Our target is a bacterial 4Fe-4S ferredoxin-type domain-containing protein: MTLPEGEVEVAEGKAFRIEIRRDRCKACEICVEFCPKNVFEPDELGRPIPKRVDDCIGCGTCELRCPDFAIEIKSKECHDVD

And here is our starting design, a minibinder of 79 residues: SNDRMIDLIDKTLDKLFEMVEEEGKGERAAEIKEKGKRNIAFNKDELKELKKTATPKQKKKIDKLLKKADKIEAKVDAL

The two are predicted to dock like this:
Amino acid sequence: MTLPEGEVEVAEGKAFRIEIRRDRCKACEICVEFCPKNVFEPDELGRPIPKRVDDCIGCGTCELRCPDFAIEIKSKECHDVD
Amino acid sequence: SNDRMIDLIDKTLDKLFEMVEEEGKGERAAEIKEKGKRNIAFNKDELKELKKTATPKQKKKIDKLLKKADKIEAKVDAL
Repeated sequence: MTLPEGEVEVAEGKAFRIEIRRDRCKACEICVEFCPKNVFEPDELGRPIPKRVDDCIGCGTCELRCPDFAIEIKSKECHDVD
Repeated sequence: SNDRMIDLIDKTLDKLFEMVEEEGKGERAAEIKEKGKRNIAFNKDELKELKKTATPKQKKKIDKLLKKADKIEAKVDAL
């Protein structure tokens, strides 16, 4: 499925892909506050910018904690290792 | 600190309640039911853990939040 440009923030790292639905995000900064690896920084509106996606450990905490269900973490299991 | 964590969980539950009220009867109902239950369970577990080291004032707020979480959970289960 292809989402319109500007509605989804996508960060693709070596192990994980982070997708943020900007149309759902209410800029609460909960994910920024709780990420154990500090993957996110807030933008001017408080929305998460996945600046350090390669530091993501796939814990899923941001996905679980987001009350708007705006964040999705997808594993990229060894596709890029070959 | 415990106070910061309690406040963030309070904020999370308020926003989840708004989501359930605004979109719980729409096309996202099944998603909200599934993900809302996991979110609530996670936050309740965190509140119970925080209670172990909480001051009496913090324990009162945690108990209030646990009741709020139970009310939201009931609404999610009814979707």

Let's look at the site. The target's helices contribute Ile30, Glu33, Phe34, Leu64 and Arg65, and its loops supply Arg24, Lys26 through Cys28, and Cys66 through Phe69. The binder lays its first two helices against this mixture of nonpolar and charged groups. Every structure and outcome you'll meet is computed, and none is measured.

## Round 1: K15Y

We begin with K15Y, in the binder's first helix, where Lys15 rests against the target's Pro67. If we build in this mutation, the target is predicted to find the binder a tighter partner, so we keep it. Tyr15 still touches Pro67 and also reaches the target's Lys26 and Cys28. A broad ring probably covers these loops better than a thin, flexible lysine.

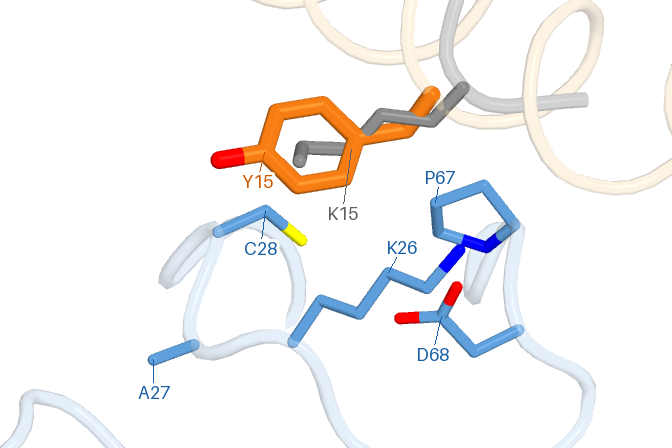
K15Y, with the old side chain gray, the new one orange, and target residues, including Lys26, Cys28 and Pro67, blue. Only one of the repeated predictions is pictured each time, with dashes for its possible hydrogen bonds; the description keeps to bonds found in a majority of the models.

## Round 2: R28Q

The binder's Arg28, in a loop, hydrogen-bonds to the backbone of the target's Asp68 and lies against its Arg24, another positive charge. Grafting R28Q onto the best design so far leaves its predicted grip about the same, and we keep arginine. Glutamine only grazes Arg24. Any relief from repulsion may be offset, because the hydrogen bond disappears and the binder's Lys35 now sits near Arg24.

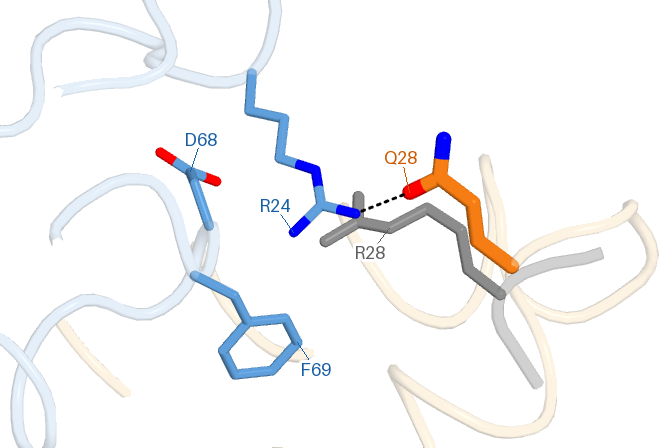
R28Q beside the target's Arg24, Asp68 and Phe69.

## Round 3: N39Y

Over in the binder's second helix, Asn39 hydrogen-bonds to the target's backbone at Leu64 and Arg65. With N39Y, the modelled association seems to deteriorate, so asparagine stays. Tyrosine bonds instead to the backbone of the target's Glu63 and touches Glu63, Leu64 and Phe69. Despite those contacts, the ring may be too bulky here.

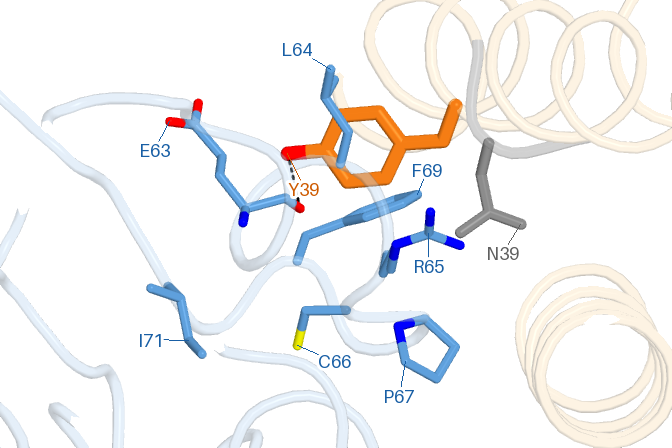
N39Y among the target's Glu63, Leu64, Arg65 and Phe69.

## Round 4: F42W

One turn along, the binder's Phe42 leans on the target's Leu64 and Arg65. Engineer in F42W, and we expect a looser partner, so we leave it out. Tryptophan touches the same two residues, and the contacts don't explain the loss.

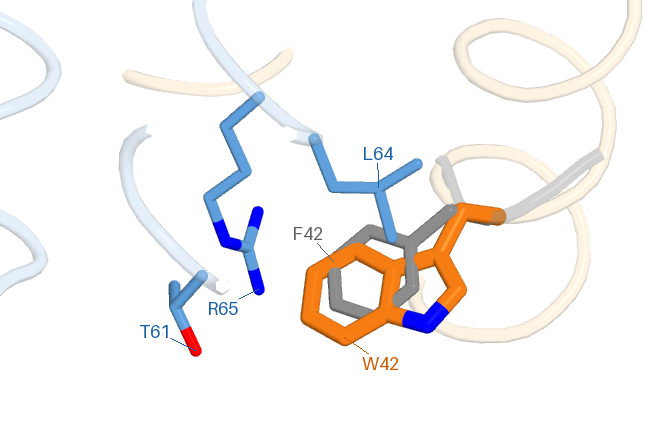
F42W with the target's Thr61, Leu64 and Arg65.

## Round 5: R4K

In the binder's first helix, Arg4 makes a salt bridge with the target's Glu33 and a hydrogen bond to its backbone. Adding R4K leaves the computed grip essentially unchanged, and Arg4 stays. Lysine retains only the salt bridge, which suggests that the hydrogen bond adds little.

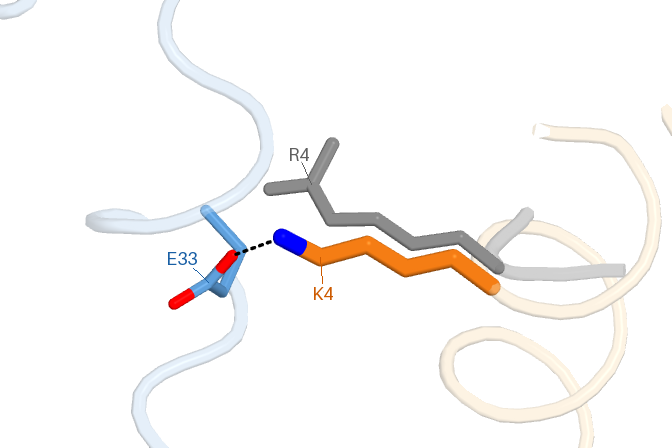
R4K next to the target's Glu33.

## Round 6: N39K

Back to the binder's Asn39 and its bonds to the target's backbone at Leu64 and Arg65. With N39K, the predicted association seems to weaken, and we drop the mutation. Lysine bonds to the target's backbone at Glu63, Leu64 and Cys66 and touches Leu64 and Phe69, while the binder's Leu16 loses Phe69. Partly burying a charge may cost more than those bonds repay.

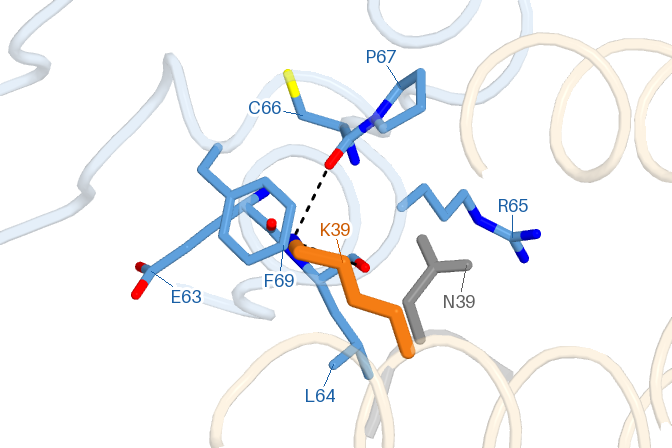
N39K among the target's Glu63, Leu64, Cys66 and Phe69.

## Round 7: K11Y and L16E

Now two mutations in the binder's first helix, K11Y and L16E. Lys11 touches the target's Cys28 and Ile30 and bonds to the Cys28 backbone, while Leu16 meets the target's Phe69. Put both in, and the binder is predicted to be a far looser partner, so neither is kept. No reliable bound arrangement emerges. Losing the backbone bond could hurt, as could putting a charge against Phe69, but we can't separate the two.

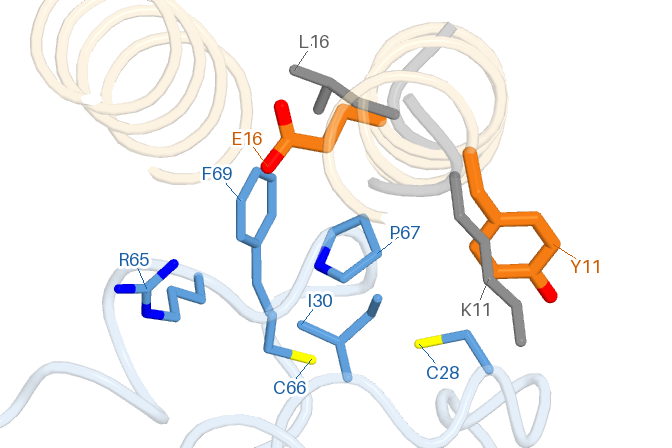
K11Y and L16E laid onto the earlier design's pose, near the target's Cys28, Ile30 and Phe69.

## Round 8: R28K

R28K revisits the binder's loop arginine, which lies against the target's Arg24 and bonds to its Asp68 backbone. Grafting it on leaves the modelled grip much as it was, so we don't adopt it. Lysine loses the packing and the bond, and remains near Arg24. Those contacts appear dispensable.

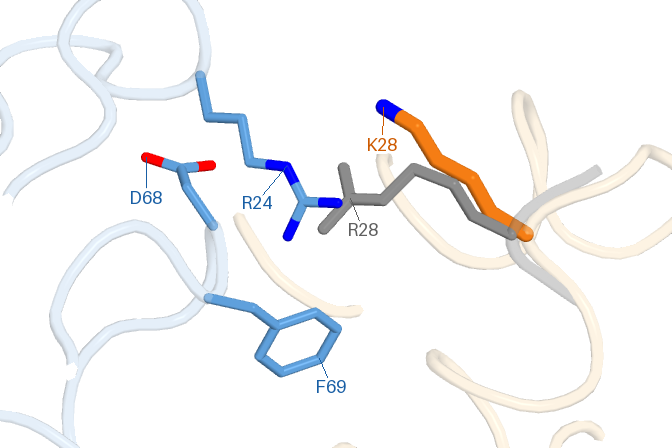
R28K beside the target's Arg24, Asp68 and Phe69.

## Round 9: K35R and F42V

In the binder's second helix, Lys35 rests on the target's Phe69, and Phe42 on the target's Leu64 and Arg65. With K35R and F42V, the computed association seems to deteriorate, and we discard both. The new side chains keep the same partners, though contacts shift elsewhere: the binder's Lys11, for instance, loses the target's Ile30. Valine may cover too little surface, but arginine could also be responsible.

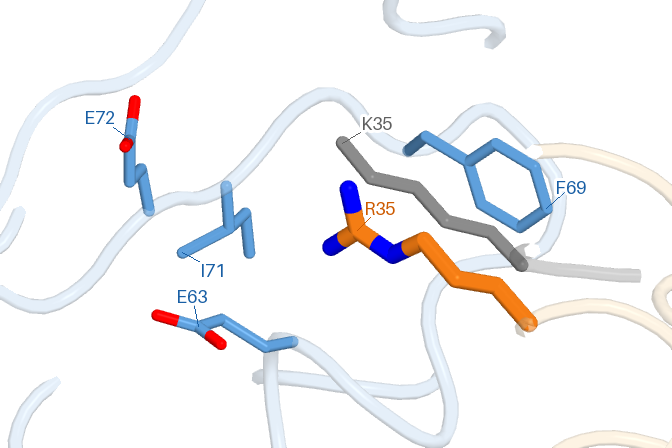
K35R with the target's Glu63, Phe69, Ile71 and Glu72.

## Round 10: D7K and M19V

Next come D7K and M19V, in the binder's first helix. Asp7 has no lasting contact with the target, while Met19 touches its Asp68 and Phe69. If we introduce both, the target is expected to find a tighter partner, and we carry them forward. Lys7 makes no lasting contact either, Val19 keeps only Asp68, and the binder's Asn39 now reaches Phe69. These contacts offer no clear explanation, and neither mutation can claim the credit alone.

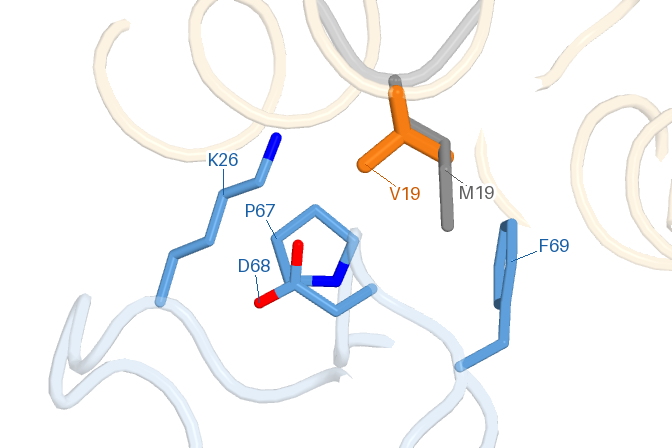
M19V near the target's Lys26, Pro67, Asp68 and Phe69.

## Round 11: N39L

So the binder's Asn39 now touches the target's Phe69 as well as bonding to its Leu64 and Arg65 backbone. Grafting N39L onto the best design so far improves its predicted grip, and we keep it. Leucine gives up the hydrogen bonds and nestles against the target's Arg65, Pro67 and Phe69. Recall tyrosine and lysine here: this spot seems to prefer a moderately sized, nonpolar side chain to a bulky or charged one.

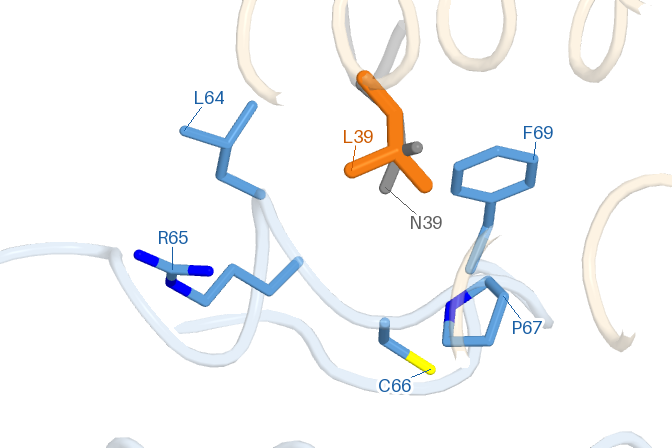
N39L among the target's Leu64, Arg65, Pro67 and Phe69.

## Round 12: P56G

Pro56 sits in the binder's third helix, with no persistent target contact. With P56G, the modelled association seems to hold, and proline stays. Glycine doesn't engage the target either, which is probably why so little changes.

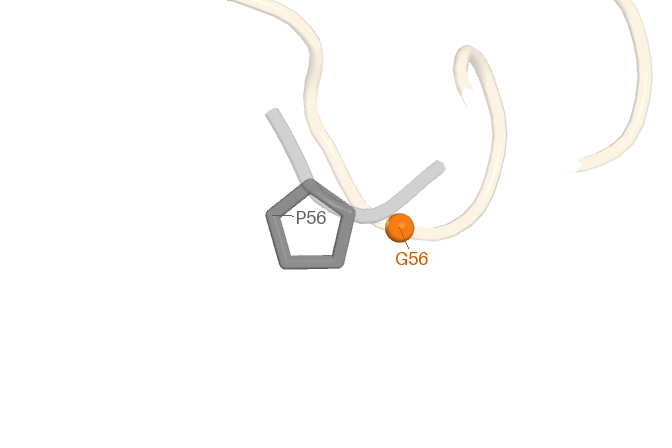
P56G, with no target residue near enough to draw.

## Round 13: M5W and L39I

The binder's Met5, in the first helix, touches the target's Phe34, and its Leu39 meets the target's Arg65, Pro67 and Phe69. Engineer in M5W and L39I, and the prediction is a much looser partner, so we take neither. Trp5 keeps Phe34 and adds Arg65, while Ile39 keeps Phe69 but trades Arg65 and Pro67 for the target's Leu64. Tryptophan's bulk or isoleucine's branching near the backbone might shift the fit; we can't say which.

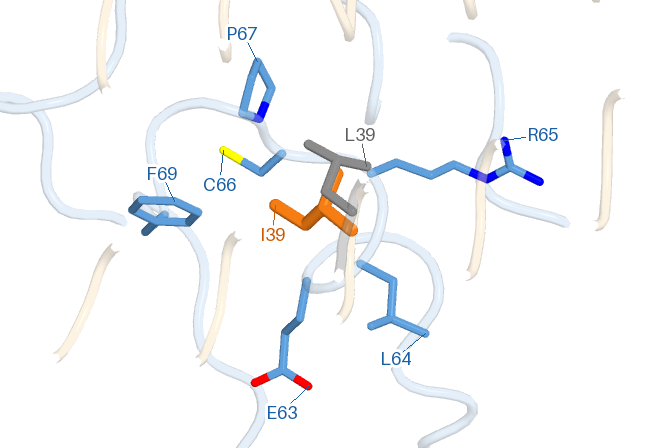
L39I among the target's Leu64, Arg65, Pro67 and Phe69.

## Round 14: Y15K and L39N

What if we restore two starting residues, with Y15K and L39N? The binder's Tyr15 covers the target's Lys26, Cys28 and Pro67, and its Leu39 covers the target's Arg65, Pro67 and Phe69. Making both mutations greatly loosens the predicted grip, and we set them aside. Lys15 loses Lys26, and Asn39 swaps packing for its old backbone bonds. The likely cost is reduced nonpolar coverage around Pro67.

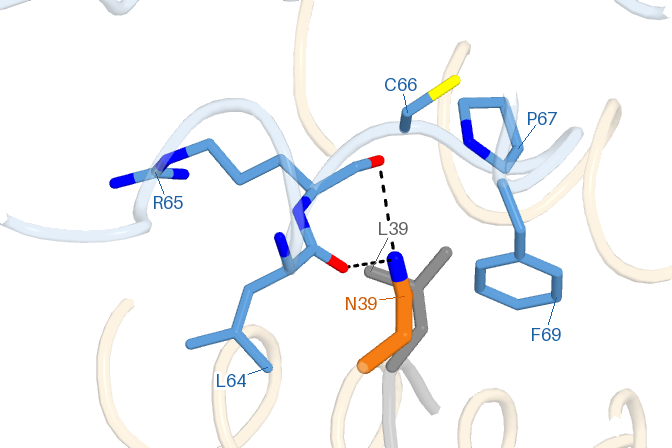
L39N with the target's Leu64, Arg65, Pro67 and Phe69.

## Round 15: K11M

The binder's Lys11 lies along the target's Cys28 and Ile30 and hydrogen-bonds to the Cys28 backbone. With K11M, the computed association seems to weaken, so lysine stays. Methionine merely brushes both residues. It has no side-chain amino group to donate that bond, which probably held lysine in place.

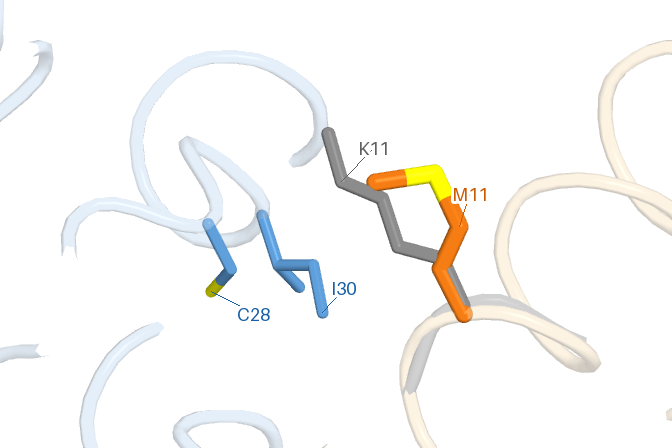
K11M beside the target's Cys28 and Ile30.

## Round 16: Y15K

Now take Y15K alone, removing the binder's ring from the target's Lys26, Cys28 and Pro67. If we do that, the target is predicted to find a far looser partner, so we retain tyrosine. Lysine touches Cys28 and Pro67 but misses Lys26. This mutation is enough for a large loss even with Leu39 present, supporting the idea that the ring's coverage matters.

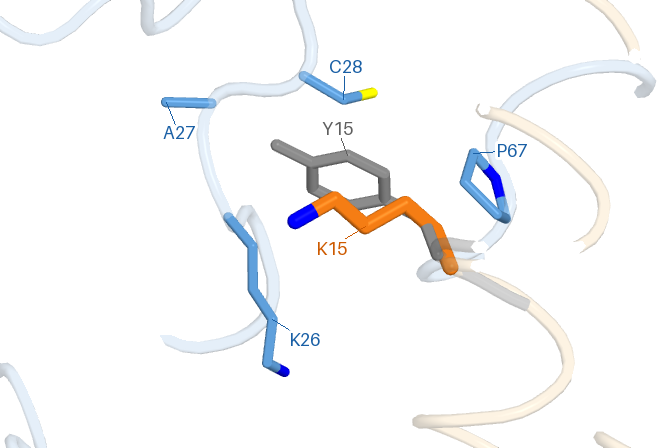
Y15K with the target's Lys26, Ala27, Cys28 and Pro67.

## What this target wants

The best design overall carries D7K, K15Y, M19V and N39L, and is predicted to bind far better than the start, with a confidently modelled interface: SNDRMIKLIDKTLDYLFEVVEEEGKGERAAEIKEKGKRLIAFNKDELKELKKTATPKQKKKIDKLLKKADKIEAKVDAL

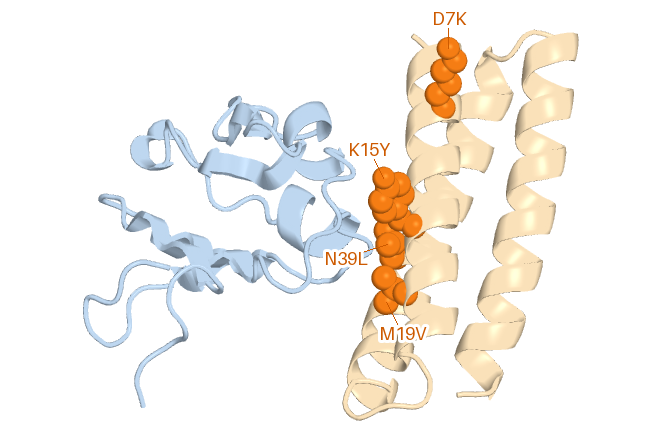
The whole final complex, with the target pale blue, the binder pale orange and the side chains that differ from the start as orange spheres.

So what should you take away? The predictions favor covering the target's Pro67 and its neighbors with an aromatic tyrosine at binder position 15 and a nonpolar leucine at 39. They favor lysine at 11, bonding to the target's Cys28 backbone, and phenylalanine at 42, against its Leu64 and Arg65. The binder's Lys7 and Val19 are supported only as a pair. Around this core, binder Arg4, Glu22, Glu31 and Glu46 form modelled salt bridges with target Glu33, Lys26, Arg24 and Arg65, respectively, though no round removes those charges. Binder positions 4, 28 and 56 tolerate the replacements tried.

The predictions discourage lysine at binder position 15, tyrosine or lysine at 39, methionine at 11 and tryptophan at 42. They also disfavor K11Y with L16E, K35R with F42V, and M5W with L39I, each judged only as a pair. At the center of this site, they favor a well-fitted nonpolar side chain over one that simply makes more hydrogen bonds.